Our target is a bacterial CoA-binding domain-containing protein, with this sequence: MIELAERLLTEHRTIAVVGLSTNPEKAAHSVPAAMRAAGFHVLGVHPSATELLGEPAYRTLAEIPEPIGIVNVFRPAAEAPEIARQAVAIGAKALWLQQGIVSPEARRIAEEGGLDYVEDQCMAVVRALSGARKN

We start from an 88-residue minibinder: QENFERRYRKFRRLVRRMRDRFREKKAEKEKQGKKVNLEVTDFDFILDRFGEGRRRIKNEGADASSYYRQMRQTSEMMRKAFRREFLQ

The two are predicted to dock like this:
């Protein structure tokens, strides 16, 4: 799993973050902010926000007007299967559930849909310690 | 929870020790004109992530089991990253 996670950060620059938070004390904010600081192209998905991290926010994955490499999930595990279906439907290349989030059903959906799958890993820690940057 | 706290404090000391040694080694490499792909602030970020996890376990009843695995994995990754950047 960790070798796949490192490879995904080497191969992809565009990340859609589902459940991005404006609260700087939360991982759902600090992790995307750290990825953006390392040069990744980070797009936020939030049902009620219009701007996140100084960029326009999208209400759904389907509204994003550009190709997505990795869908990074900061939502409860119960929501992960539906997010996996949406990631497959938009042609994303990978689904990545944040540290503490595990879903056997989301894994099955993602892998059957041809996506690489990572769960229970902090993307920003993997980025830092692997040395992956886009800037 | 008491076992988690003991392991967390040990892990925190390790991260701080690695950060301090990294700072010294990075300064030496930069005097030689060599690039280092890791930053001191990356260690501070790791401390922040596990500090938040500790607070969630203590104050919100979050499950500690993932954090035990993550501390072991992160320790291994830090040693690997240090070897990559400073040793042959």
């Amino acid at each position: 799993m960790i070798e796949l996670a490192e490879r995904l950060l080497t191969e992809h620059r565009t990340i859609a973050v589902v459940g991005l938070s404006t609260n700087p004390e939360k991982a759902a904010h600090s992790v995307p902010a750290a990825m953006r600081a390392a040069g990744f192209h980070v797009l936020g998905v939030h049902p009620s926000a219009t701007e996140l991290l100084g960029e326009p926010a999208y209400r759904t994955l389907a509204e994003i007007p550009e190709p997505i490499g990795i869908v990074n999930v900061f939502r409860p595990a119960a929501e992960a299967p539906e997010i996996a279906r949406q990631a497959v439907a938009i042609g994303a290349k990978a689904l990545w559930l944040q540290q503490g989030i595990v879903s056997p059903e989301a894994r099955r959906i993602a892998e059957e849909g041809g996506l690489d799958y990572v769960e229970d890993q902090c993307m920003a820690v993997v980025r830092a310690l692997s040395g992956a940057r886009k800037n | 929870q008491e076992n988690f706290e003991r392991r967390y404090r040990k892990f925190r000391r390790l991260v701080r020790r690695m950060r301090d040694r990294f700072r010294e080694k990075k300064a030496e490499k930069e005097k030689q004109g060599k690039k280092v792909n890791l930053e001191v602030t990356d260690f501070d970020f790791i401390l922040d992530r596990f500090g938040e996890g500790r607070r969630r376990i203590k104050n919100e009843g979050a499950d500690a089991s993932s954090y035990y695995r993550q501390m072991r994995q992160t320790s291994e990754m830090m040693r690997k990253a240090f070897r990559r950047e400073f040793l042959q």

The site centers on a target helix carrying A124, V125, V126, R127, A128 and L129, with loops beside it that present Q99, D120 and Q121. From the binder's second helix, F45 and I46 lie against the target helix, and D42 forms a salt bridge with R127. The binder's third helix brings M77, M78 and A81 to L129, while its S66, Y67, R69, Q70 and Q73 meet the loops.

Structures and binding outcomes alike are in silico predictions, not measurements. Each step edits the best design so far, which we call the parent sequence, and is compared with it.

M78->N, compared with the starting sequence, is predicted to reduce affinity sharply. The asparagine still sits against target L129, as the methionine does, but binder L38 loses its contact with that leucine. A polar amide is probably a poor partner for so hydrophobic a side chain. We keep methionine.

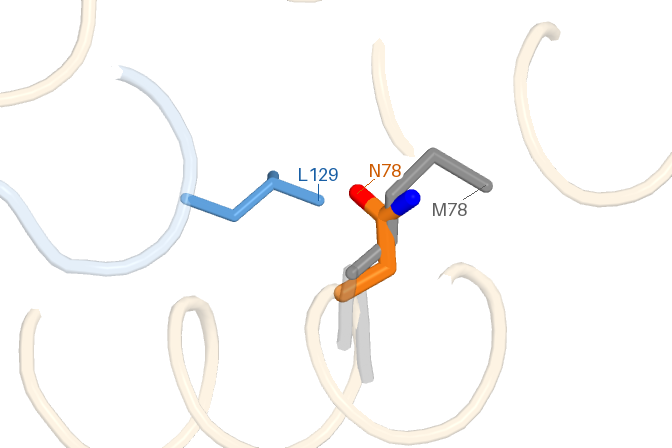
Binder edit M78->N beside target L129, with the old side chain gray, the new one orange and the target in blue. Each close-up shows one of several predicted models, with close polar atoms joined by dashes; the text goes by what most predictions agree on, which may be fewer bonds.

On the next prediction, S66->K with Q73->E would make binding much weaker. Binder position 66 trades its hydrogen bond to target D120 for contact with V102, while E73 keeps the glutamine's contacts with target I2 and Q121. The lost bond is a plausible cause, though we cannot separate it from the new charges. Neither edit stays.

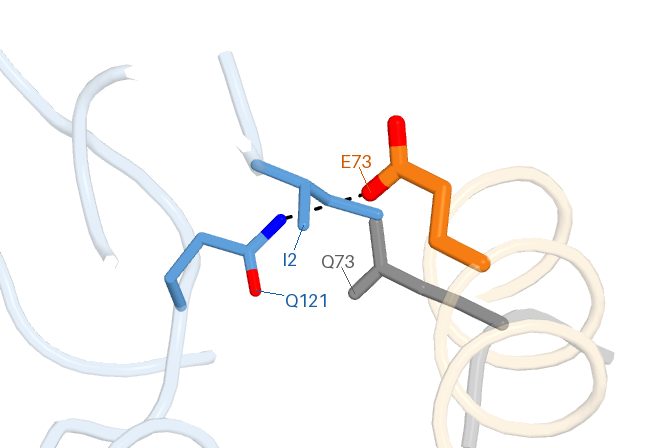
Binder edit Q73->E with target I2 and Q121.

If K80->E is made, the binder is expected to bind about equally well. The lysine, on the third helix, only grazes target E6, and the glutamate finds no lasting partner. There seems to be little to lose here, and the parent sequence stands.

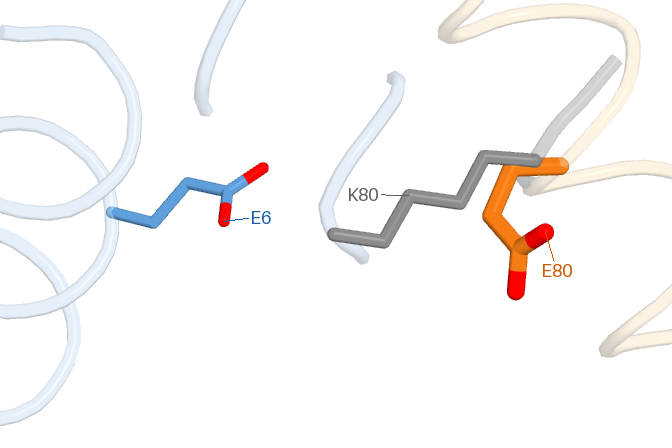
Binder edit K80->E near target E6.

The double mutant F50->G, Y67->F is predicted to bind less avidly than the parent sequence. Binder Y67 rests on target Q99 and F50 brushes it, but neither replacement holds a steady contact. The missing hydroxyl may matter, and glycine may also loosen the second helix. We leave both edits behind.

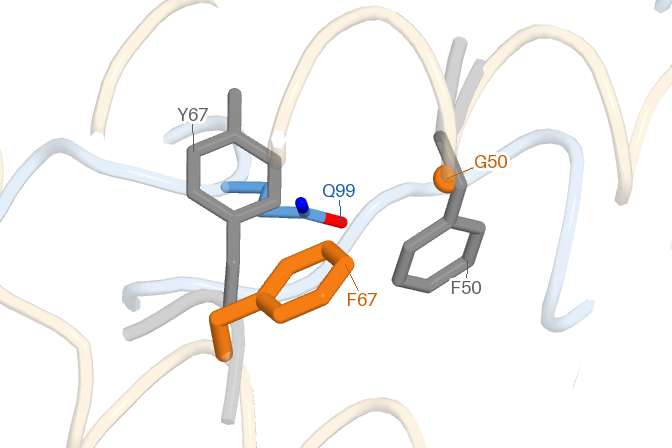
Binder edits Y67->F and F50->G around target Q99.

Y67->L with A81->F is worth a look, because it impairs predicted binding. The leucine only skims target Q99, and the phenylalanine, despite its size, hardly reaches L129. Binder L38 and R84 both lose their hold on L129, although binder N37 picks up target R133. Perhaps the ring cannot fit where alanine sits. The pair is dropped.

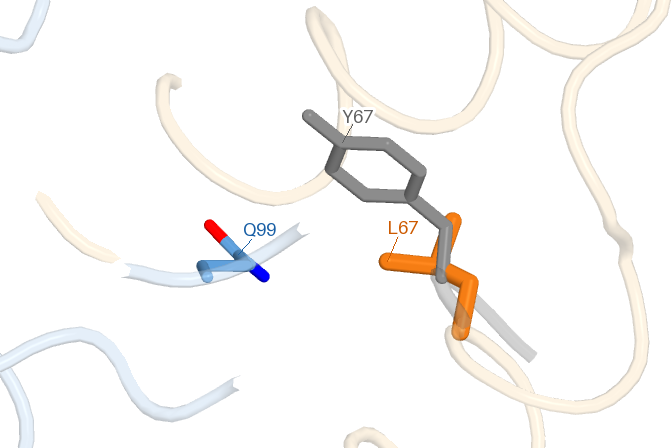
Binder edit Y67->L next to target Q99.

Once D42->Y and Y67->S are introduced, the design becomes a much weaker binder in the model. Y42 still lies on target A128, but the salt bridge to R127 becomes a hydrogen bond, and the short S67 loses Q99. Giving up the charge pair and giving up the ring at 67 could both contribute, and we keep neither edit.

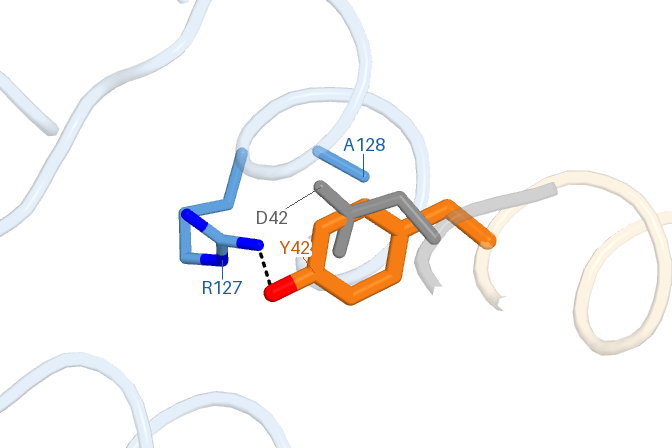
Binder edit D42->Y with target R127 and A128.

A81->K, set against the parent sequence, is predicted to reduce affinity. Alanine nestles against target L129, whereas lysine only brushes L129, S130 and G131. Binder T74 gains contact with L129, but L38 loses it and R84 loses its hydrogen bond to that residue's backbone. The same losses accompany phenylalanine at 81, suggesting a spot suited to something small. Alanine stays.

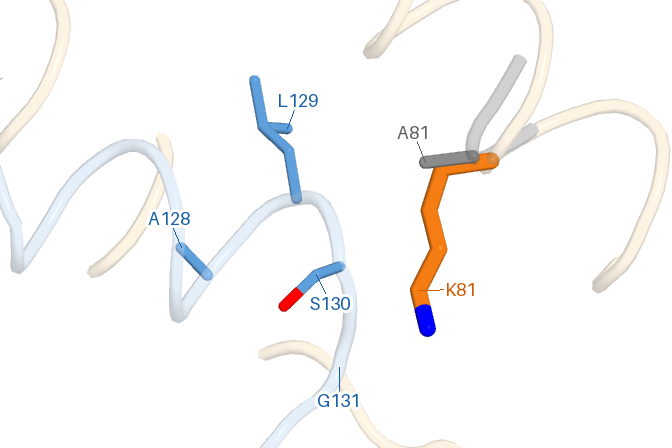
Binder edit A81->K beside target A128, L129, S130 and G131.

On this prediction, Q70->N would make binding stronger. Both side chains lean on target Q99 and hydrogen bond to the backbone of D120, so the contacts do not explain the gain. Asparagine is one methylene shorter and may give up less freedom to make the same bond. N70 enters the parent sequence.

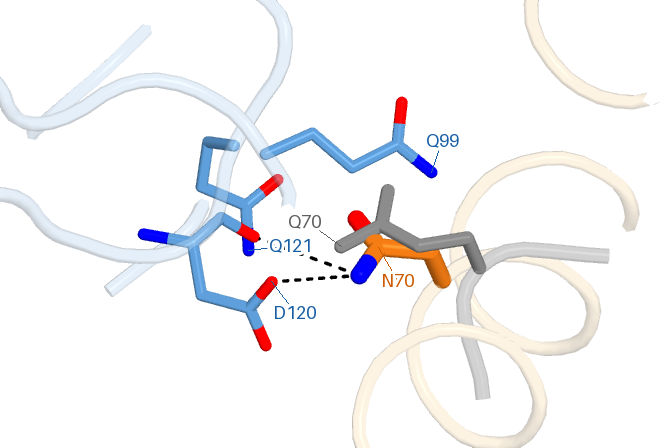
Binder edit Q70->N among target Q99, D120 and Q121.

If we make S66->R and M78->R, the binder is expected to bind far worse. R66 lies against target V102 and D120 without the serine's hydrogen bond, and R78 scarcely meets L129. Binder Y67 and N70 also slip off Q99, though N70 gains a bond to target Q121. Both edits echo earlier steps, with a long cation at 66 and a polar group at 78, so either could be responsible. We discard them.

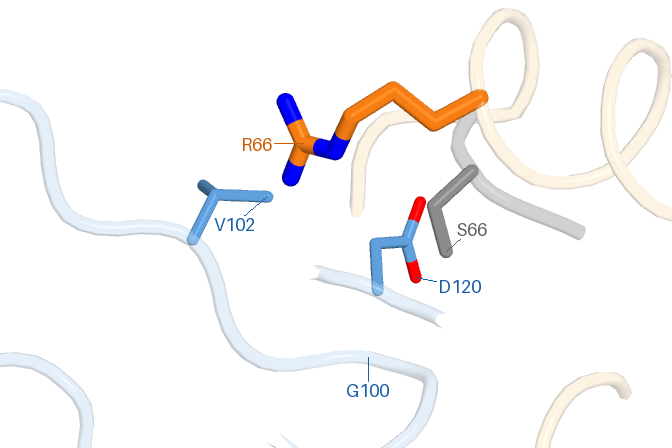
Binder edit S66->R with target G100, V102 and D120.

The mutant carrying L38->Q and F45->M should, by the computation, bind less avidly than the parent sequence. The ring of binder F45 spans target S30, V31, A124 and V125, while methionine holds only A124 and V125. In the binder's loop, Q38 replaces the leucine's packing against target L129 with glancing contacts. Thinner hydrophobic coverage is the likely cost, and the parent sequence is unchanged.

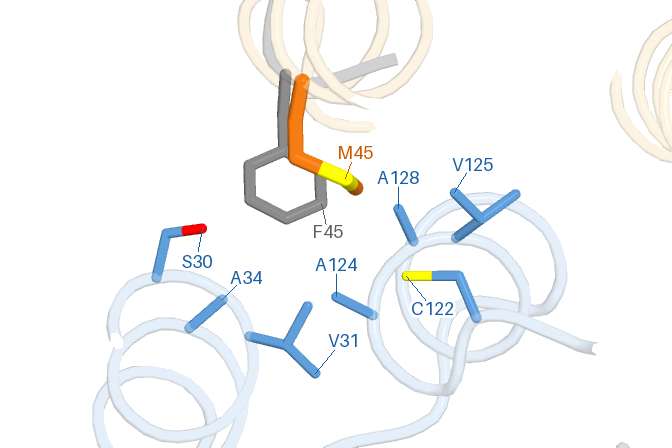
Binder edit F45->M facing a target patch that includes S30, V31, A124 and V125.

K80->R deserves a look, because it hardly moves predicted binding. In the current parent sequence, binder K80 forms a salt bridge with target E6, and arginine does the same. Binder E52 also settles against target K26 and A27, to no evident benefit. Either positive side chain seems to serve, and we stay with lysine.

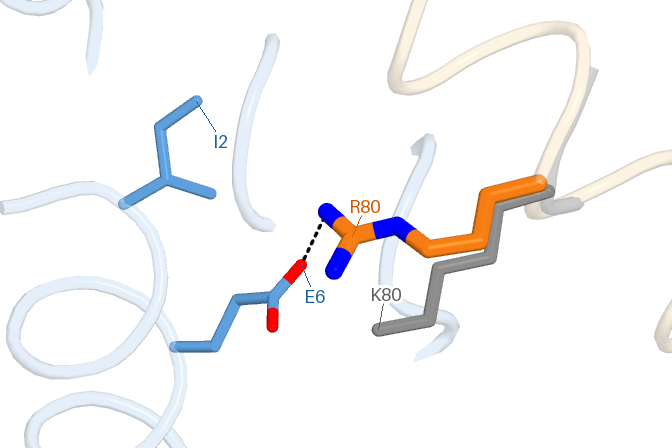
Binder edit K80->R with target I2 and E6.

Once D42->Q and Y67->Q are in place, the modelled binder becomes far weaker. Neutral Q42 keeps target A128 but loses the salt bridge to R127. Q67 hydrogen bonds to target Q99 and D120, yet binder S66 loses its bond to D120, and binder Q73 its bond to Q121. New hydrogen bonds apparently need not repay the interactions lost alongside them. Neither edit is kept.

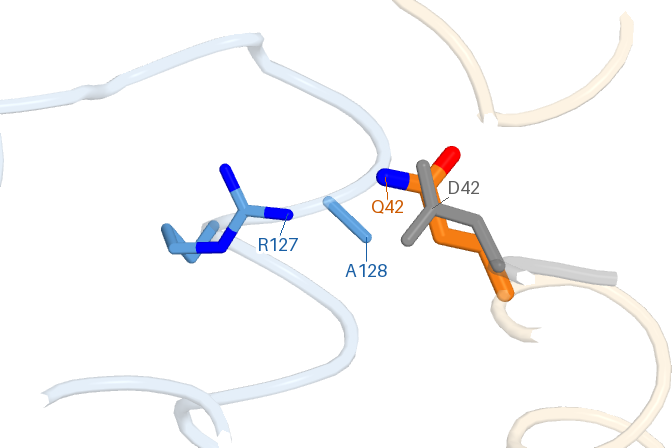
Binder edit D42->Q beside target R127 and A128.

E52->L with M77->I, compared with the parent sequence, is predicted to reduce affinity greatly. Binder E52 has only faint contacts with the target loop from E25 to A27, and leucine has no steady ones. M77 reaches target I2, V126 and L129, whereas isoleucine meets V125 and L129. The whole binder shifts, and its L38 and I46 come off L129. The shorter, branched side chain at 77 is a reasonable suspect, though it is not tested alone. We set both aside.

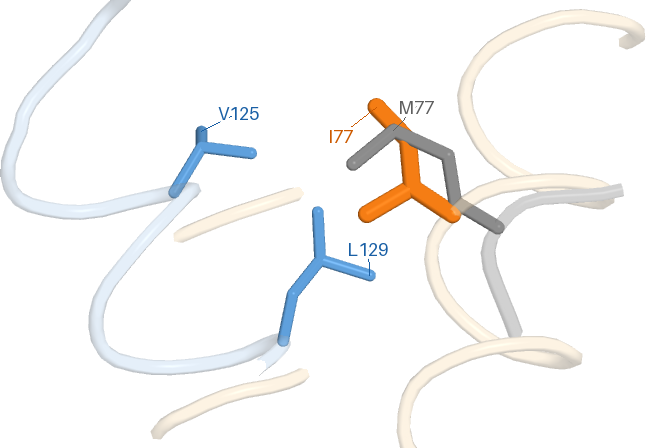
Binder edit M77->I with target V125 and L129, the old binder superimposed on the new pose.

On this prediction, K80->E together with A81->L would make binding weaker. Reversing the charge now removes a salt bridge to target E6. Leucine at 81 makes only slight contact with target L129, and binder L38 leaves L129, as it does with the other large residues at 81. That fits a size limit, though the lost bridge may share the blame. The parent sequence stands.

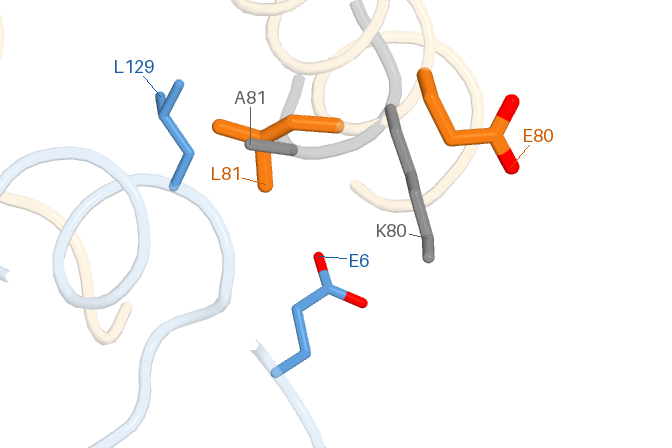
Binder edits A81->L and K80->E with target E6 and L129.

If R49->Y and F82->M are made, the binder is predicted to bind better. Binder R49 rests on target A27 and C122. Tyrosine instead lies against target V31, Q99, C122 and V125, and hydrogen bonds to Q98 and Q99. A ring with a polar tip seems well matched to this border between hydrophobic and polar surface. Binder F45 and I46 give up V125, while T74 gains it and S66 bonds to the backbone of target G100. Position 82 has no stable target contact before or after, so tyrosine is the likelier contributor, but this step cannot establish that. Both edits are carried forward.

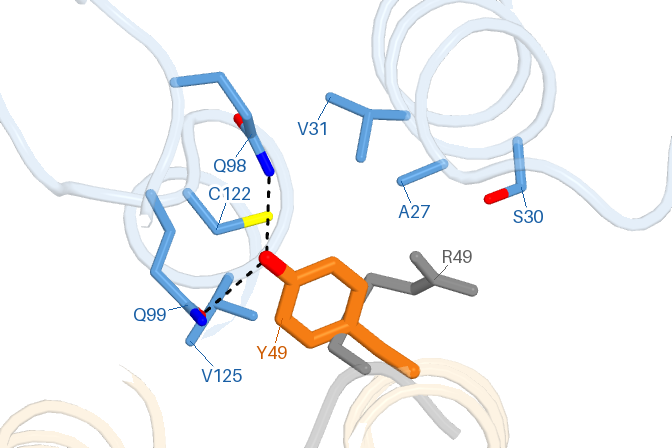
Binder edit R49->Y among target residues including V31, Q98, Q99, C122 and V125.

The F45->K, E52->M mutant is expected to bind far less avidly than this new parent sequence. Beforehand, binder F45 covers target S30, V31, A34 and A124, while E52 just brushes target E25. Afterwards, the binder cannot be placed reliably, so there are no new contacts to read. Putting a charge on that largely nonpolar patch is a plausible cause. We take neither edit.

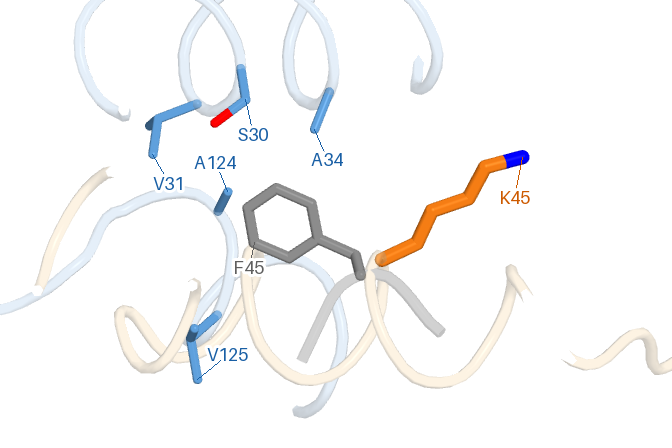
Binder edit F45->K, overlaid on the earlier design's pose, with target S30, V31, A34, A124 and V125.

L38->Q on its own is worth a look, because it impairs computed binding. The leucine now only skirts target A128 and G131, and glutamine adds hydrogen bonds to the backbone of A128 and L129. Packing rearranges elsewhere: binder F45, I46 and F50 gain contacts, but Y49, T74 and M77 lose target V31, V125 and V126 respectively. The new bonds may not cover those losses and the cost of taking an amide out of water. Leucine stays.

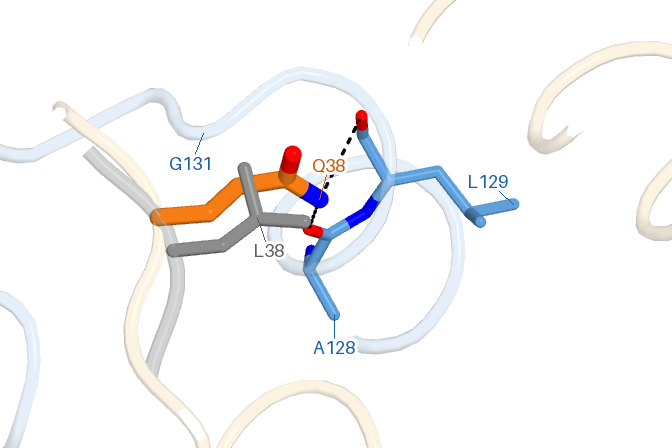
Binder edit L38->Q near target A128, L129 and G131.

Once I46->V and M78->I are introduced, the design becomes a tighter binder in the prediction. Both positions keep their contact with target L129. The differences appear around them, as binder F45 and F50 settle onto target V125 and binder R55 hydrogen bonds to the backbone of target E25. These compact hydrophobic side chains may let the helices seat more closely, though we cannot divide the credit. Both join the parent sequence.

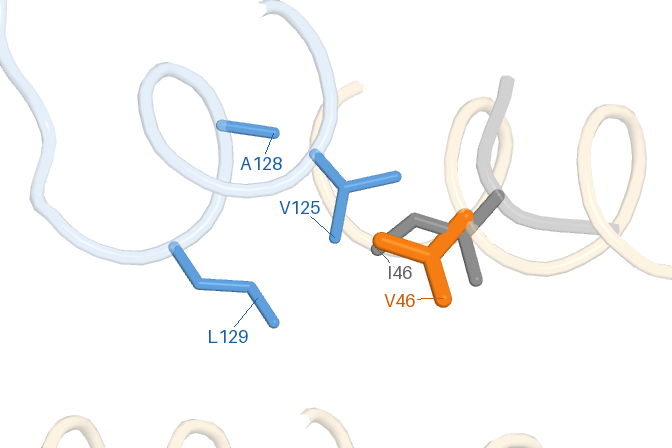
Binder edit I46->V with target V125, A128 and L129.

Q73->L, compared with that parent sequence, is predicted to leave affinity about the same. Glutamine touches target I2, and leucine touches both I2 and Q121. The binder's third helix gains contacts through R69 and E76, while its second loses them through F50, R55 and R56. The changes may simply cancel, and we keep glutamine.

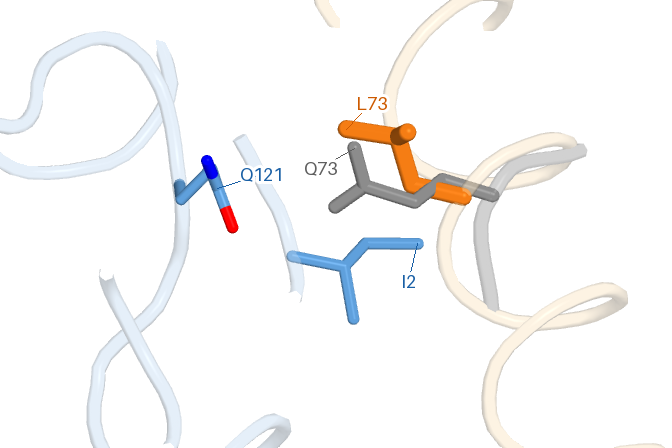
Binder edit Q73->L beside target I2 and Q121.

The best design overall therefore carries I46->V, R49->Y, Q70->N, M78->I and F82->M. It is predicted to bind far better than the start, and its interface is modelled with confidence.

Here is its sequence: QENFERRYRKFRRLVRRMRDRFREKKAEKEKQGKKVNLEVTDFDFVLDYFGEGRRRIKNEGADASSYYRNMRQTSEMIRKAMRREFLQ

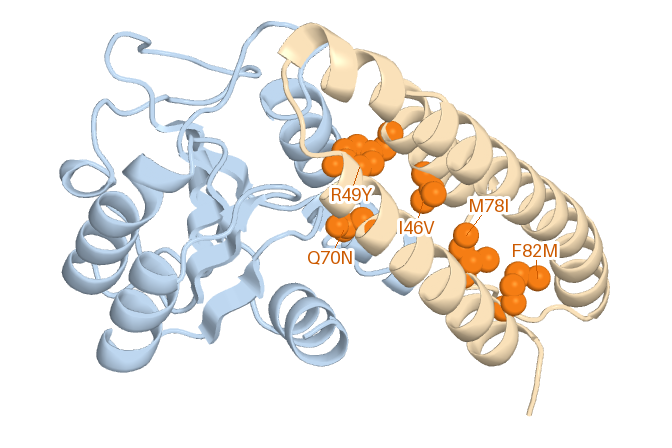
The whole final complex, with the target pale blue, the binder pale orange and the side chains that differ from the start as orange spheres.

So what does this target want from a binder? The predictions favor a hydrophobic cover over target V125 and L129. On the binder, that means L38, V46 and I78 around L129, a methionine at 77 that also reaches target I2 and V126, and a phenylalanine at 45 spanning target A34, A124 and V125. They favor tyrosine at 49, where it can both pack and hydrogen bond to target Q98 and Q99. Several of these preferences rest on paired edits, so they are firmer as a set than one by one.

Around that core, the predictions favor well-placed polar groups: aspartate at binder position 42 for target R127, the short S66 and N70 for target D120, and tyrosine at 67 against target Q99. Binder R69 also pairs with D120, and R84 bonds to the backbone of L129, though neither is tested by an edit. There is more latitude at binder positions 73 and 80, where single edits change little.

The designs to avoid, on these predictions, put polar or charged side chains at binder positions 38, 45 or 78, bulk at 81, or a long positive residue at 66. Those that remove the charge at 42, or replace Y67 or M77, also fare poorly. An added hydrogen bond is not enough by itself, so weigh each one against the packing and pairing lost with it.